Mutations at the interface of a nanobody with copper resistance protein C

The surface covered by the binder, a 124-residue nanobody, was a patch of beta strands and neighboring loops on copper resistance protein C from Salinimonas. All structures here were modelled, and every effect was judged from a computed assessment of the interface, with nothing measured.

Target sequence: MKYRRLILSASVVLASLTAQPVFSHSQMNLNESQPASNAMLMSAPEKLSLTFSESVRLTNVTLTNKDGKEIDFGFAPAFDKSADFEWKLPALAPDTYKVSYVVMSDDGHKMTGKYSFMVH

Starting nanobody: QVQLQQSGGGLVQAGGSLRLSCAASGRTSSIYAVGWFRQAPGKEREFVGGINLIDDRTTYADSVRGRFTISRDDAKATVYLQMNSLKPEDTAVYYCATIVYVGSGGGPYLEIIWGQGTQVTVSS

The predicted pose of the binder on its target:
């Protein structure tokens, strides 16, 4: 009768205290913009650019002044994915501007965001 | 004030082909792009491909690139999804979608308008 248990129980309490996986729609964050959020510019910017944390479908972007007037900068909605978007801007008068955007996940859900910048 | 009517679909054996149609009605001059999506049972809806109607540029998900082709017929206001070399994993309900301006007054709103869906079943 010779059963030697050579195995000390390193018990595997690596039962995961698992985080629940929190997935599906989620990390389509705006990482950067030009002009930056809350920027105070001394001259009119020449471009609008958005950089996201991953490739997204950017289905809407609007640019409005403080009175809510929409500035046409040539945005057209598309289903193409990219992490980086840019447009040439018309000459912006001194004002506060709001950028609002809508991104769409692969499953058709929407995420929205907004930020502002100022031109002196 | 844009509606999308889908047609096509059905049962096909692996290796076969189908063509789906997405016919637009209403204010069709305001449609800039059409996308195709699909949803298999128990899965989230996923993008399949899309066409920019201004310059005819197309894009495709990796899983269908080279097998699926999007085209359009302007006279019929219709976009097509040609699906070749079909596999059982292509089985899904397929949806077309477009982006339209809605609302009046306080600024433009963009809304996604969906077709009603078309079942595609690929048997092995």
């Amino acid at each position: 009768m010779k059963y030697r248990r050579l195995i000390l129980s390193a018990s595997v309490v690596l039962a995961s205290l698992t985080a629940q996986p929190v997935f599906s729609h989620s990390q389509m964050n705006l990482n950067e913009s030009q002009p930056a959020s809350n920027a105070m510019l001394m001259s009119a910017p020449e471009k609008l650019s958005l950089t996201f944390s991953e490739s997204v479908r950017l289905t809407n972007v609007t640019l409005t002044n403080k009175d809510g007037k929409e500035i046409d900068f040539g945005f057209a909605p598309a289903f193409d994915k990219s992490a980086d978007f840019e447009w040439k801007l018309p000459a912006l008068a001194p004002d506060t501007y709001k950028v609002s955007y809508v991104v769409m996940s692969d499953d058709g859900h929407k995420m929205t965001g907004k930020y502002s910048f100022m031109v002196h | 004030q844009v509606q999308l009517q889908q047609s096509g679909g059905g049962l096909v054996q692996a290796g076969g082909s189908l063509r789906l149609s997405c016919a637009a009605s209403g204010r069709t001059s305001s449609i800039y792009a059409v996308g195709w999506f699909r949803q298999a049972p128990g899965k989230e809806r996923e993008f399949v491909g899309g066409i920019n109607l201004i310059d005819d540029r197309t894009t495709y998900a990796d899983s269908v690139r080279g097998r699926f082709t999007i085209s359009r017929d302007d006279a019929k206001a219709t976009v097509y999804l040609q699906m070749n070399s079909l596999k059982p994993e292509d089985t899904a309900v397929y949806y077309c979608a477009t982006i339209v301006y809605v609302g009046s007054g306080g600024g433009p709103y963009l809304e996604i308008i969906w077709g009603q869906g078309t079942q595609v079943t690929v048997s092995s």

Numbering runs sequentially along each chain and follows no antibody scheme. In the starting model, the nanobody's CDR1, CDR2 and CDR3 loops met the target's strands and its loop from P77 to D80, while framework residues lay against the target's M104 and D106 to G108. Each step mutated the best design so far, called the reference, and was compared with it.

Step 1 combined N52S in CDR2 with A97V in CDR3. N52 had no steady contact with the target, and A97 only grazed its F79. The pair came out ahead in the prediction and became the reference. S52 lightly touched the target's P77 and A78, and V97 still only grazed F79. The binder's I54 now rested on target A76, and its F37 traded F79 for target D107 and G108. A smaller residue at 52 may have let CDR2 settle against the loop, though neither mutation was tested alone.

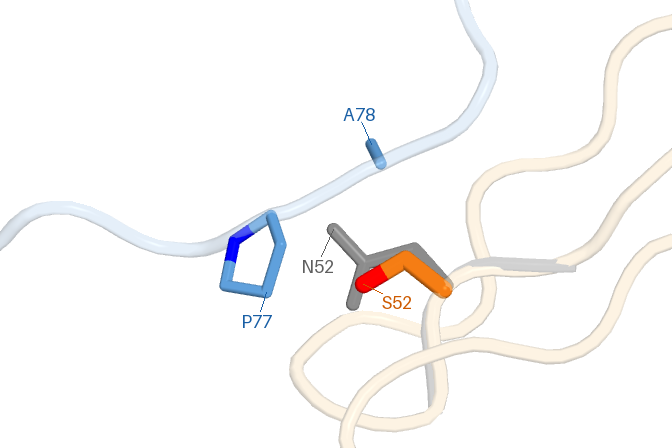
N52S near target P77 and A78, the old binder laid onto the new pose, with the old side chain gray, the new one orange and target residues blue. The close-ups each come from a single predicted structure, whose polar contacts are dashed; some don't hold up in repeat predictions, and the text doesn't count them.

Step 2 introduced G35Y in CDR1 and R57Y in CDR2. G35 had brushed the target's F79, while the binder's R57 lay against target D80 and formed a salt bridge with it. The change was computed to be strongly unfavorable and was dropped. The model could not place the variant with confidence. Losing the charge pair could have been responsible, as could forcing a ring into the space of a glycine.

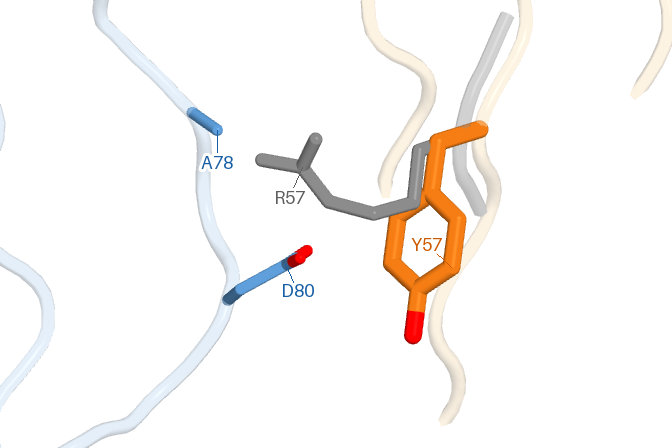
R57Y beside target A78 and D80, with the variant laid onto the earlier pose.

Step 3 was the single mutation I99F in CDR3, where isoleucine had sat against the target's T59, P77 and F79. It was expected to help and was carried forward. The pose shifted: F99 kept T59 and F79, left P77 and reached target M104. The binder's Y32 gained a hydrogen bond to the backbone of target T59 and contact with N60, while S52 settled on P77. The broad ring probably suited the nonpolar surface of F79 and M104, and some of the benefit may have come from the neighbors it repositioned.

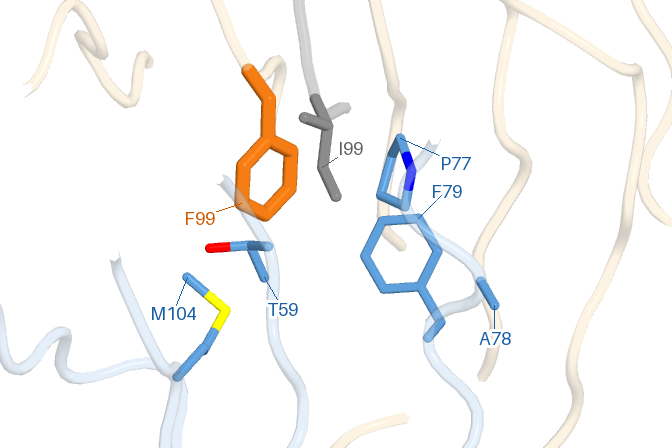
I99F among target T59, P77, A78, F79 and M104.

Step 4 made two CDR3 mutations, G107T and L110V. G107 had skimmed the target's T62 and S100, and L110 had leaned on the target's N60 and V102. The prediction put this variant ahead, so it became the reference. T107 had no steady contact. V110 kept both of leucine's partners and added a hydrogen bond from its backbone to target K110, while the binder's P108 moved from target S100 to T64. Threonine and valine both favor an extended backbone, which may have helped CDR3 lie along the strands, but their contributions could not be separated.

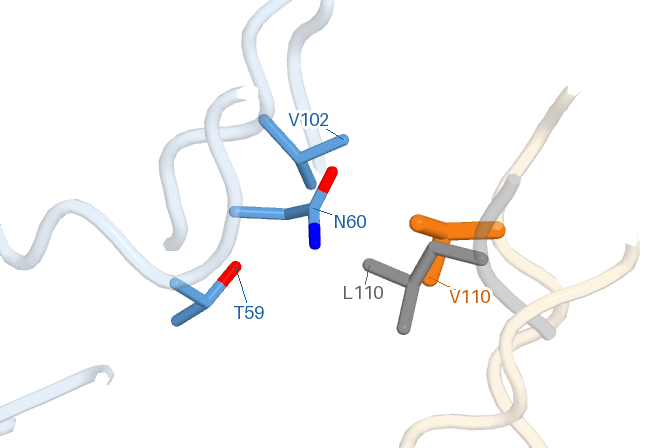
L110V with target T59, N60 and V102.

Step 5 paired Y32G in CDR1 with V102R in CDR3. Y32 had hydrogen bonded to the backbone of target T59 and rested on N60 and P77, whereas the binder's V102 had no steady partner. The variant fell far behind in the prediction and was set aside. G32 barely reached P77, and R102 found no partner either. The binder's Y101 took up contacts with target T59 and P77 but gave up its hydrogen bond to E70. The missing tyrosine side chain was the likelier cause, since Y101 seemed to fill in for it at a cost.

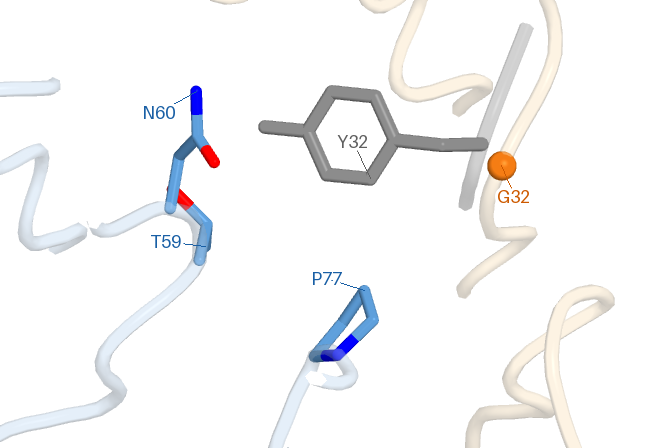
Y32G facing target T59, N60 and P77.

Step 6 tried A33V in CDR1 with I112K in CDR3. A33 had sat against the target's F79, and I112 against its M104 and K110. Together they were expected to hurt badly and were not kept. No reliable pose emerged. Lysine would have put a positive charge beside a methionine and another lysine, and valine might have crowded F79, so either mutation could have been the cause.

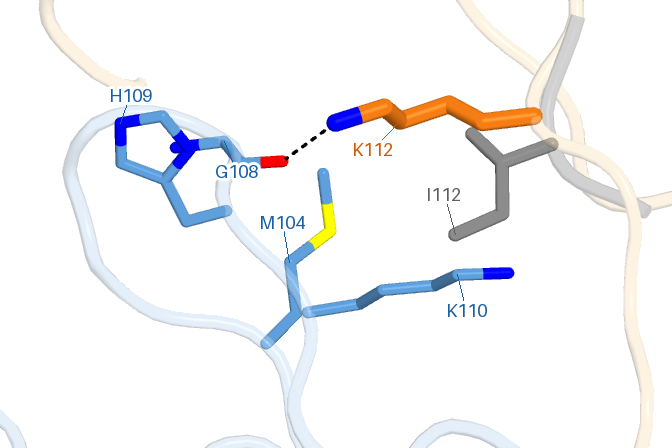
I112K near target M104, G108, H109 and K110.

Step 7 combined Y32G with P108T in CDR3. The tyrosine had engaged target T59, N60 and P77, and the proline had rested on target T64. This pair was computed to be highly unfavorable, leaving the reference in place. The backbone of T108 hydrogen bonded to target E70, but G32 only grazed P77, and the binder's Y101 again lost its bond to E70 as it moved onto P77. The repeated pattern cast suspicion on Y32G.

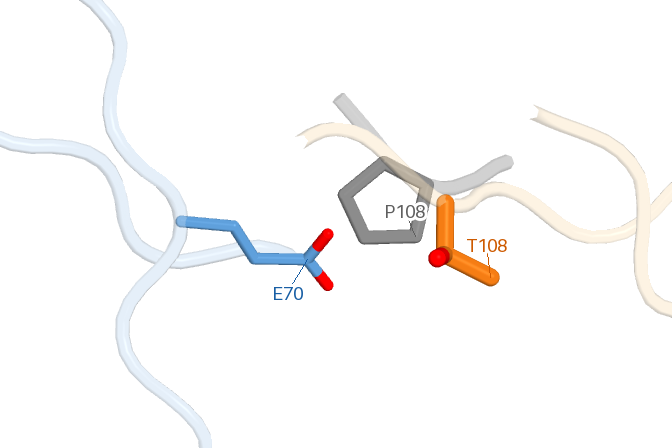
P108T near target E70, with the old binder laid onto the new pose.

Step 8 tested F99L, replacing the ring that lay on the target's T59, F79 and M104. Leucine came out behind in the prediction, and phenylalanine stayed. L99 touched target T59, P77, A78 and F79 but missed M104, much as the original isoleucine had. The binder's Y32 lost its hydrogen bond and its contact with N60, and S52 left P77. This largely reversed step 3, suggesting that being hydrophobic was not enough and that the ring's shape supported the arrangement around it.

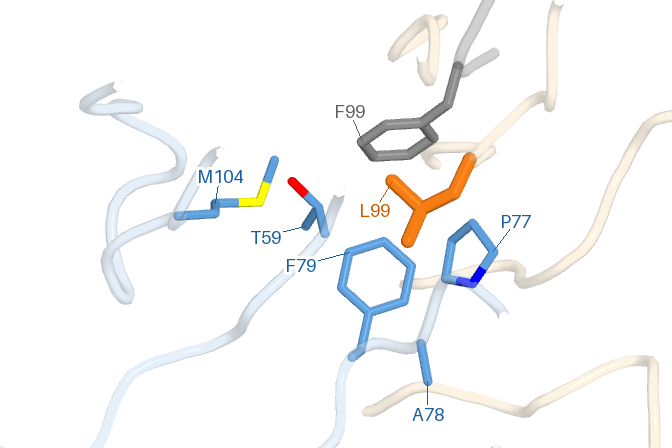
F99L among target T59, P77, A78, F79 and M104.

Step 9 joined Y32G to V97A, which restored the starting residue at 97. Y32 had contacted target T59, N60 and P77, while V97 by now had no steady contact. The prediction placed the variant well behind, and it was discarded. Neither new residue held on to the target. Once more the binder's Y101 moved onto P77 and lost its bond to E70, and P108 also left target T64. With different companions giving the same outcome, removal of the tyrosine was the simplest explanation.

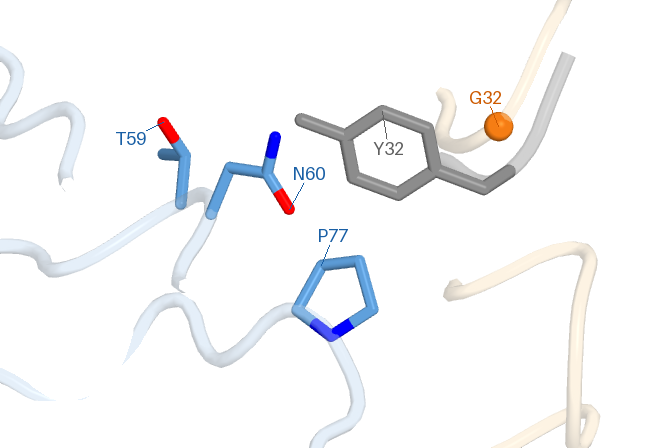
Y32G with target T59, N60 and P77.

Step 10 made S52Q alone, at the CDR2 serine that rested on the target's P77. It was expected to hurt greatly and was not adopted. The variant had no dependable pose from which to read contacts. Plausibly the longer glutamine did not fit where serine had sat close to the target loop in the reference.

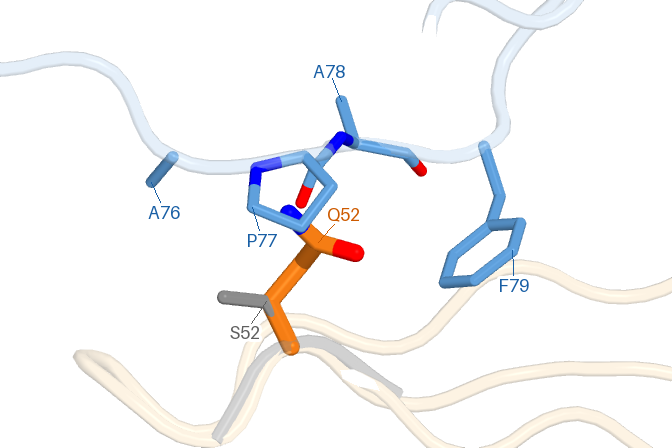
S52Q beside target A76, P77, A78 and F79, with the variant laid onto the earlier pose.

Step 11 tested P108T by itself, replacing the proline that lay on target T64. The prediction was about level with the reference, which was retained. T108 only brushed target E70. The contact with T64 therefore seemed dispensable, and the large loss in step 7 was more reasonably assigned to Y32G.

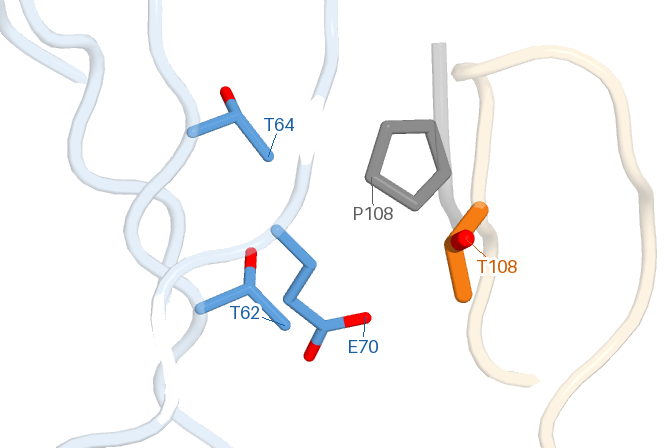
P108T near target T62, T64 and E70.

Step 12 was Y32N, putting a short polar side chain in place of the tyrosine that touched target T59, N60 and P77. It was computed to be very unfavorable and was left out. N32 barely met P77, the binder's Y101 lost its bond to target E70, and the binder's R57 left target A78. Asparagine can form hydrogen bonds, but it apparently lacked the reach and flat surface that let tyrosine span strand and loop. This isolated the importance of position 32.

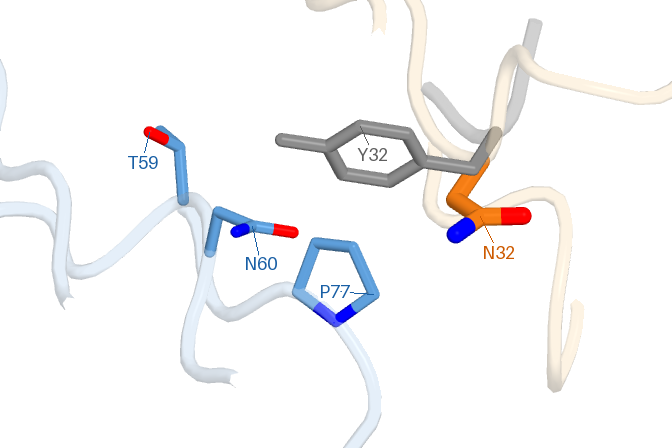
Y32N facing target T59, N60 and P77.

Step 13 brought together S52Q and P108T, at residues that had rested on the target's P77 and T64, respectively. The combination came out far behind in the prediction and was dropped. The model settled on no trustworthy pose. As P108T alone had made little difference and S52Q alone had behaved just like this pair, glutamine was the probable cause.

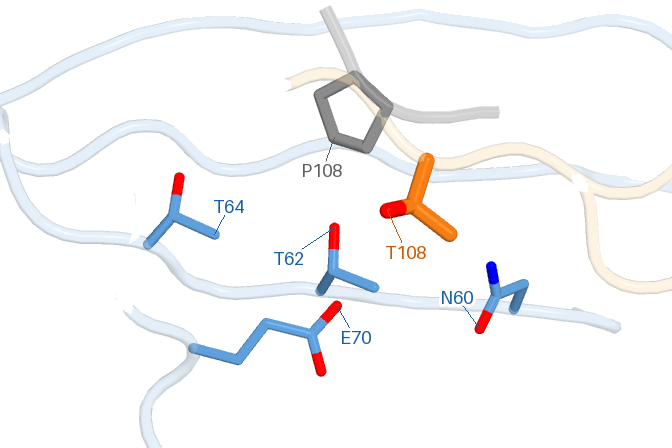
P108T with target N60, T62, T64 and E70.

Step 14 paired S52Q with G103K in CDR3. S52 had lain against target P77, and G103 had no steady contact. These mutations were expected to hurt severely, so the reference stood. Q52 lay on target A78 and hydrogen bonded to the backbone of F79, while K103 found no partner. The binder's Y32 lost its hold on target T59 and N60, and I54 left A76. Glutamine seemed to find room only at the expense of other contacts, which its new bond did not repay.

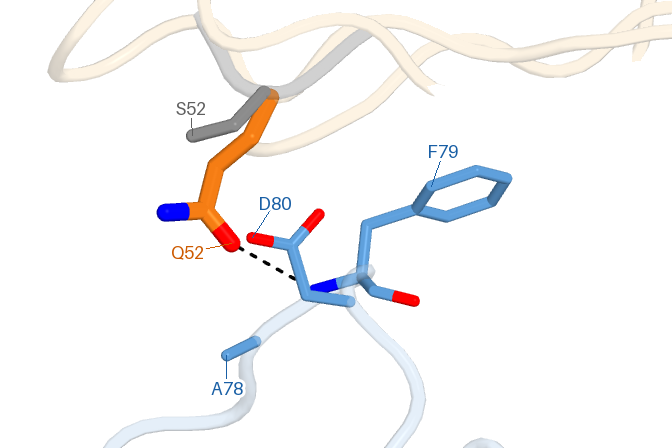
S52Q near target A78, F79 and D80, with the old binder laid onto the new pose.

Step 15 made two conservative mutations, V34I in CDR1 and I54V in CDR2. V34 had grazed the target's F79, and I54 had rested on its A76. The computed effect was strongly unfavorable, and neither was kept. I34 still only grazed F79, and V54 barely reached A76. The binder's Y32 lost target T59 and N60, and S52 lost P77. Small changes in bulk may have unseated both loops, although the contacts did not show which mutation was responsible.

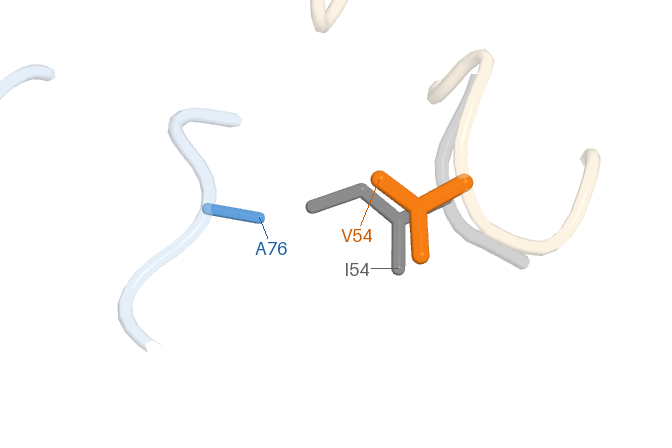
I54V beside target A76, with the old binder laid onto the new pose.

Step 16 combined R57K in CDR2 with F99N in CDR3. The binder's R57 now lay on target A78, and F99 on the target's T59, F79 and M104. The variant trailed by a wide margin in the prediction and was set aside. It could not be positioned with confidence. Lysine preserved the charge at 57, whereas asparagine put a small polar group on a largely nonpolar patch, so F99N was the likelier cause, though it was not isolated.

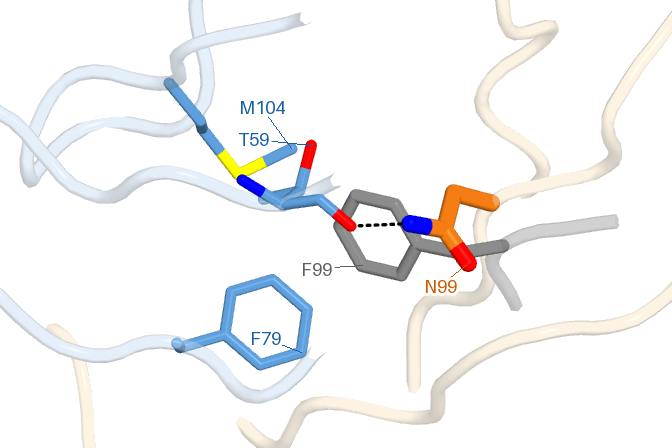
F99N with target T59, F79 and M104.

Step 17 put S52Q together with F99L. Serine had touched target P77, and phenylalanine target T59, F79 and M104. The pair was computed to be unfavorable, though less so than S52Q alone, and was not carried forward. Q52 skimmed the target from A76 to A78, L99 made the same contacts as in step 8, and the binder's Y32 again lost target T59 and N60. The penalties did not add up, perhaps because the arrangement around leucine left more room for glutamine.

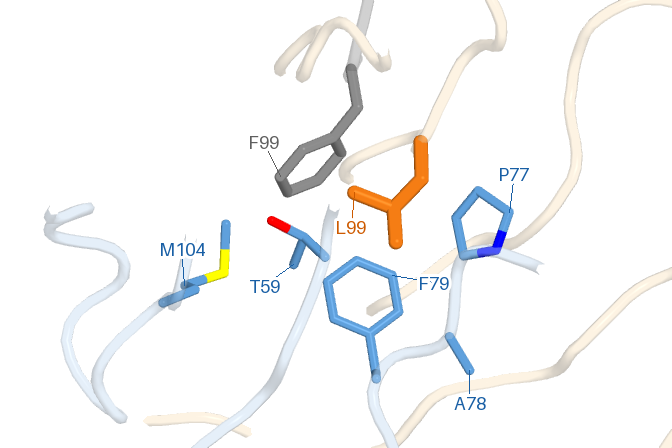
F99L with target T59, P77, A78, F79 and M104.

Step 18 introduced G106Y in CDR3, where glycine had lightly touched the target's G68. It came out roughly even in the prediction, and the reference was unchanged. Y106 lay against the target's K66 and K98. These lysines were at the edge of the site, where flexible, probably exposed side chains may have offered the ring little to gain.

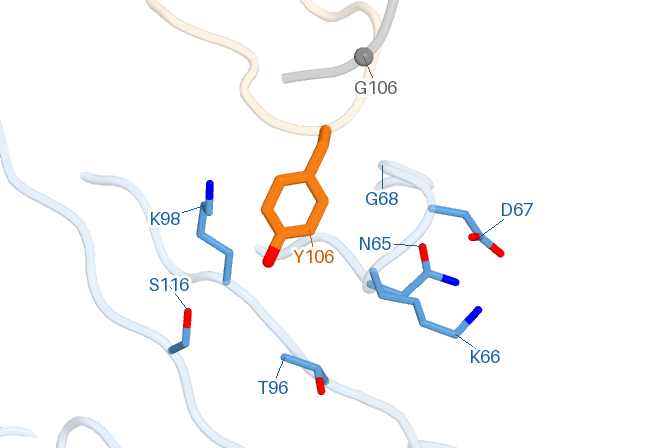
G106Y near target K66, G68 and K98, with the old binder laid onto the new pose.

The best design overall was the one from step 4, carrying N52S, A97V, I99F, G107T and L110V. It came out far ahead of the starting nanobody in the prediction, although its modelled interface was only moderately confident.

Final nanobody: QVQLQQSGGGLVQAGGSLRLSCAASGRTSSIYAVGWFRQAPGKEREFVGGISLIDDRTTYADSVRGRFTISRDDAKATVYLQMNSLKPEDTAVYYCVTFVYVGSGGTPYVEIIWGQGTQVTVSS

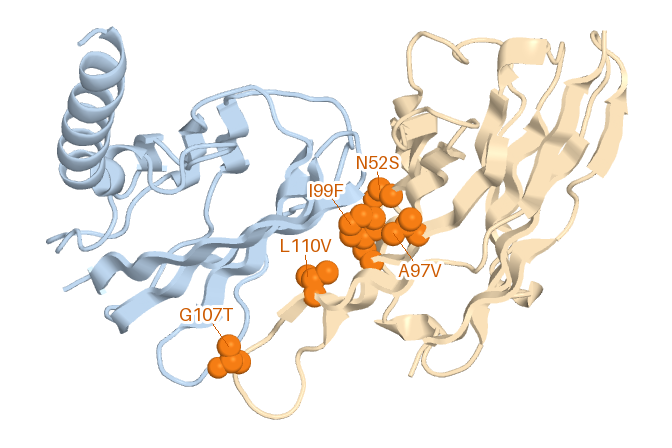
The whole final complex, with the target pale blue, the binder pale orange and side chains that differ from the start shown as orange spheres.

On this target, the predictions favored a binder that covered the patch formed by T59, N60, P77, F79 and M104 with two aromatic residues. Phenylalanine at binder position 99 reached both F79 and M104 and outperformed isoleucine and leucine. Tyrosine at 32 spanned N60 and P77 while hydrogen bonding to the backbone of target T59, and every variant that lost this hydrogen bond came out behind. Beside them, the favored design had a small serine at 52 against target P77.

The support for other positions was less direct. The best model had A33 on target F79, I54 on A76, Y101 hydrogen bonded to E70, V110 on the target's N60 and V102, and I112 on the target's M104 and K110. Framework residues F37, R45, F47 and W114 together covered the target's M104 and D106 to G108. The predictions argued against shortening the side chain at 32, giving up the ring at 99 or placing glutamine at 52 and, from paired mutations only, against a bulky residue at 35 or a positive charge at 112. Binder positions 106 and 108 each tolerated a substitution without gain, so keeping the central contacts appeared to matter more than adding new ones at the rim.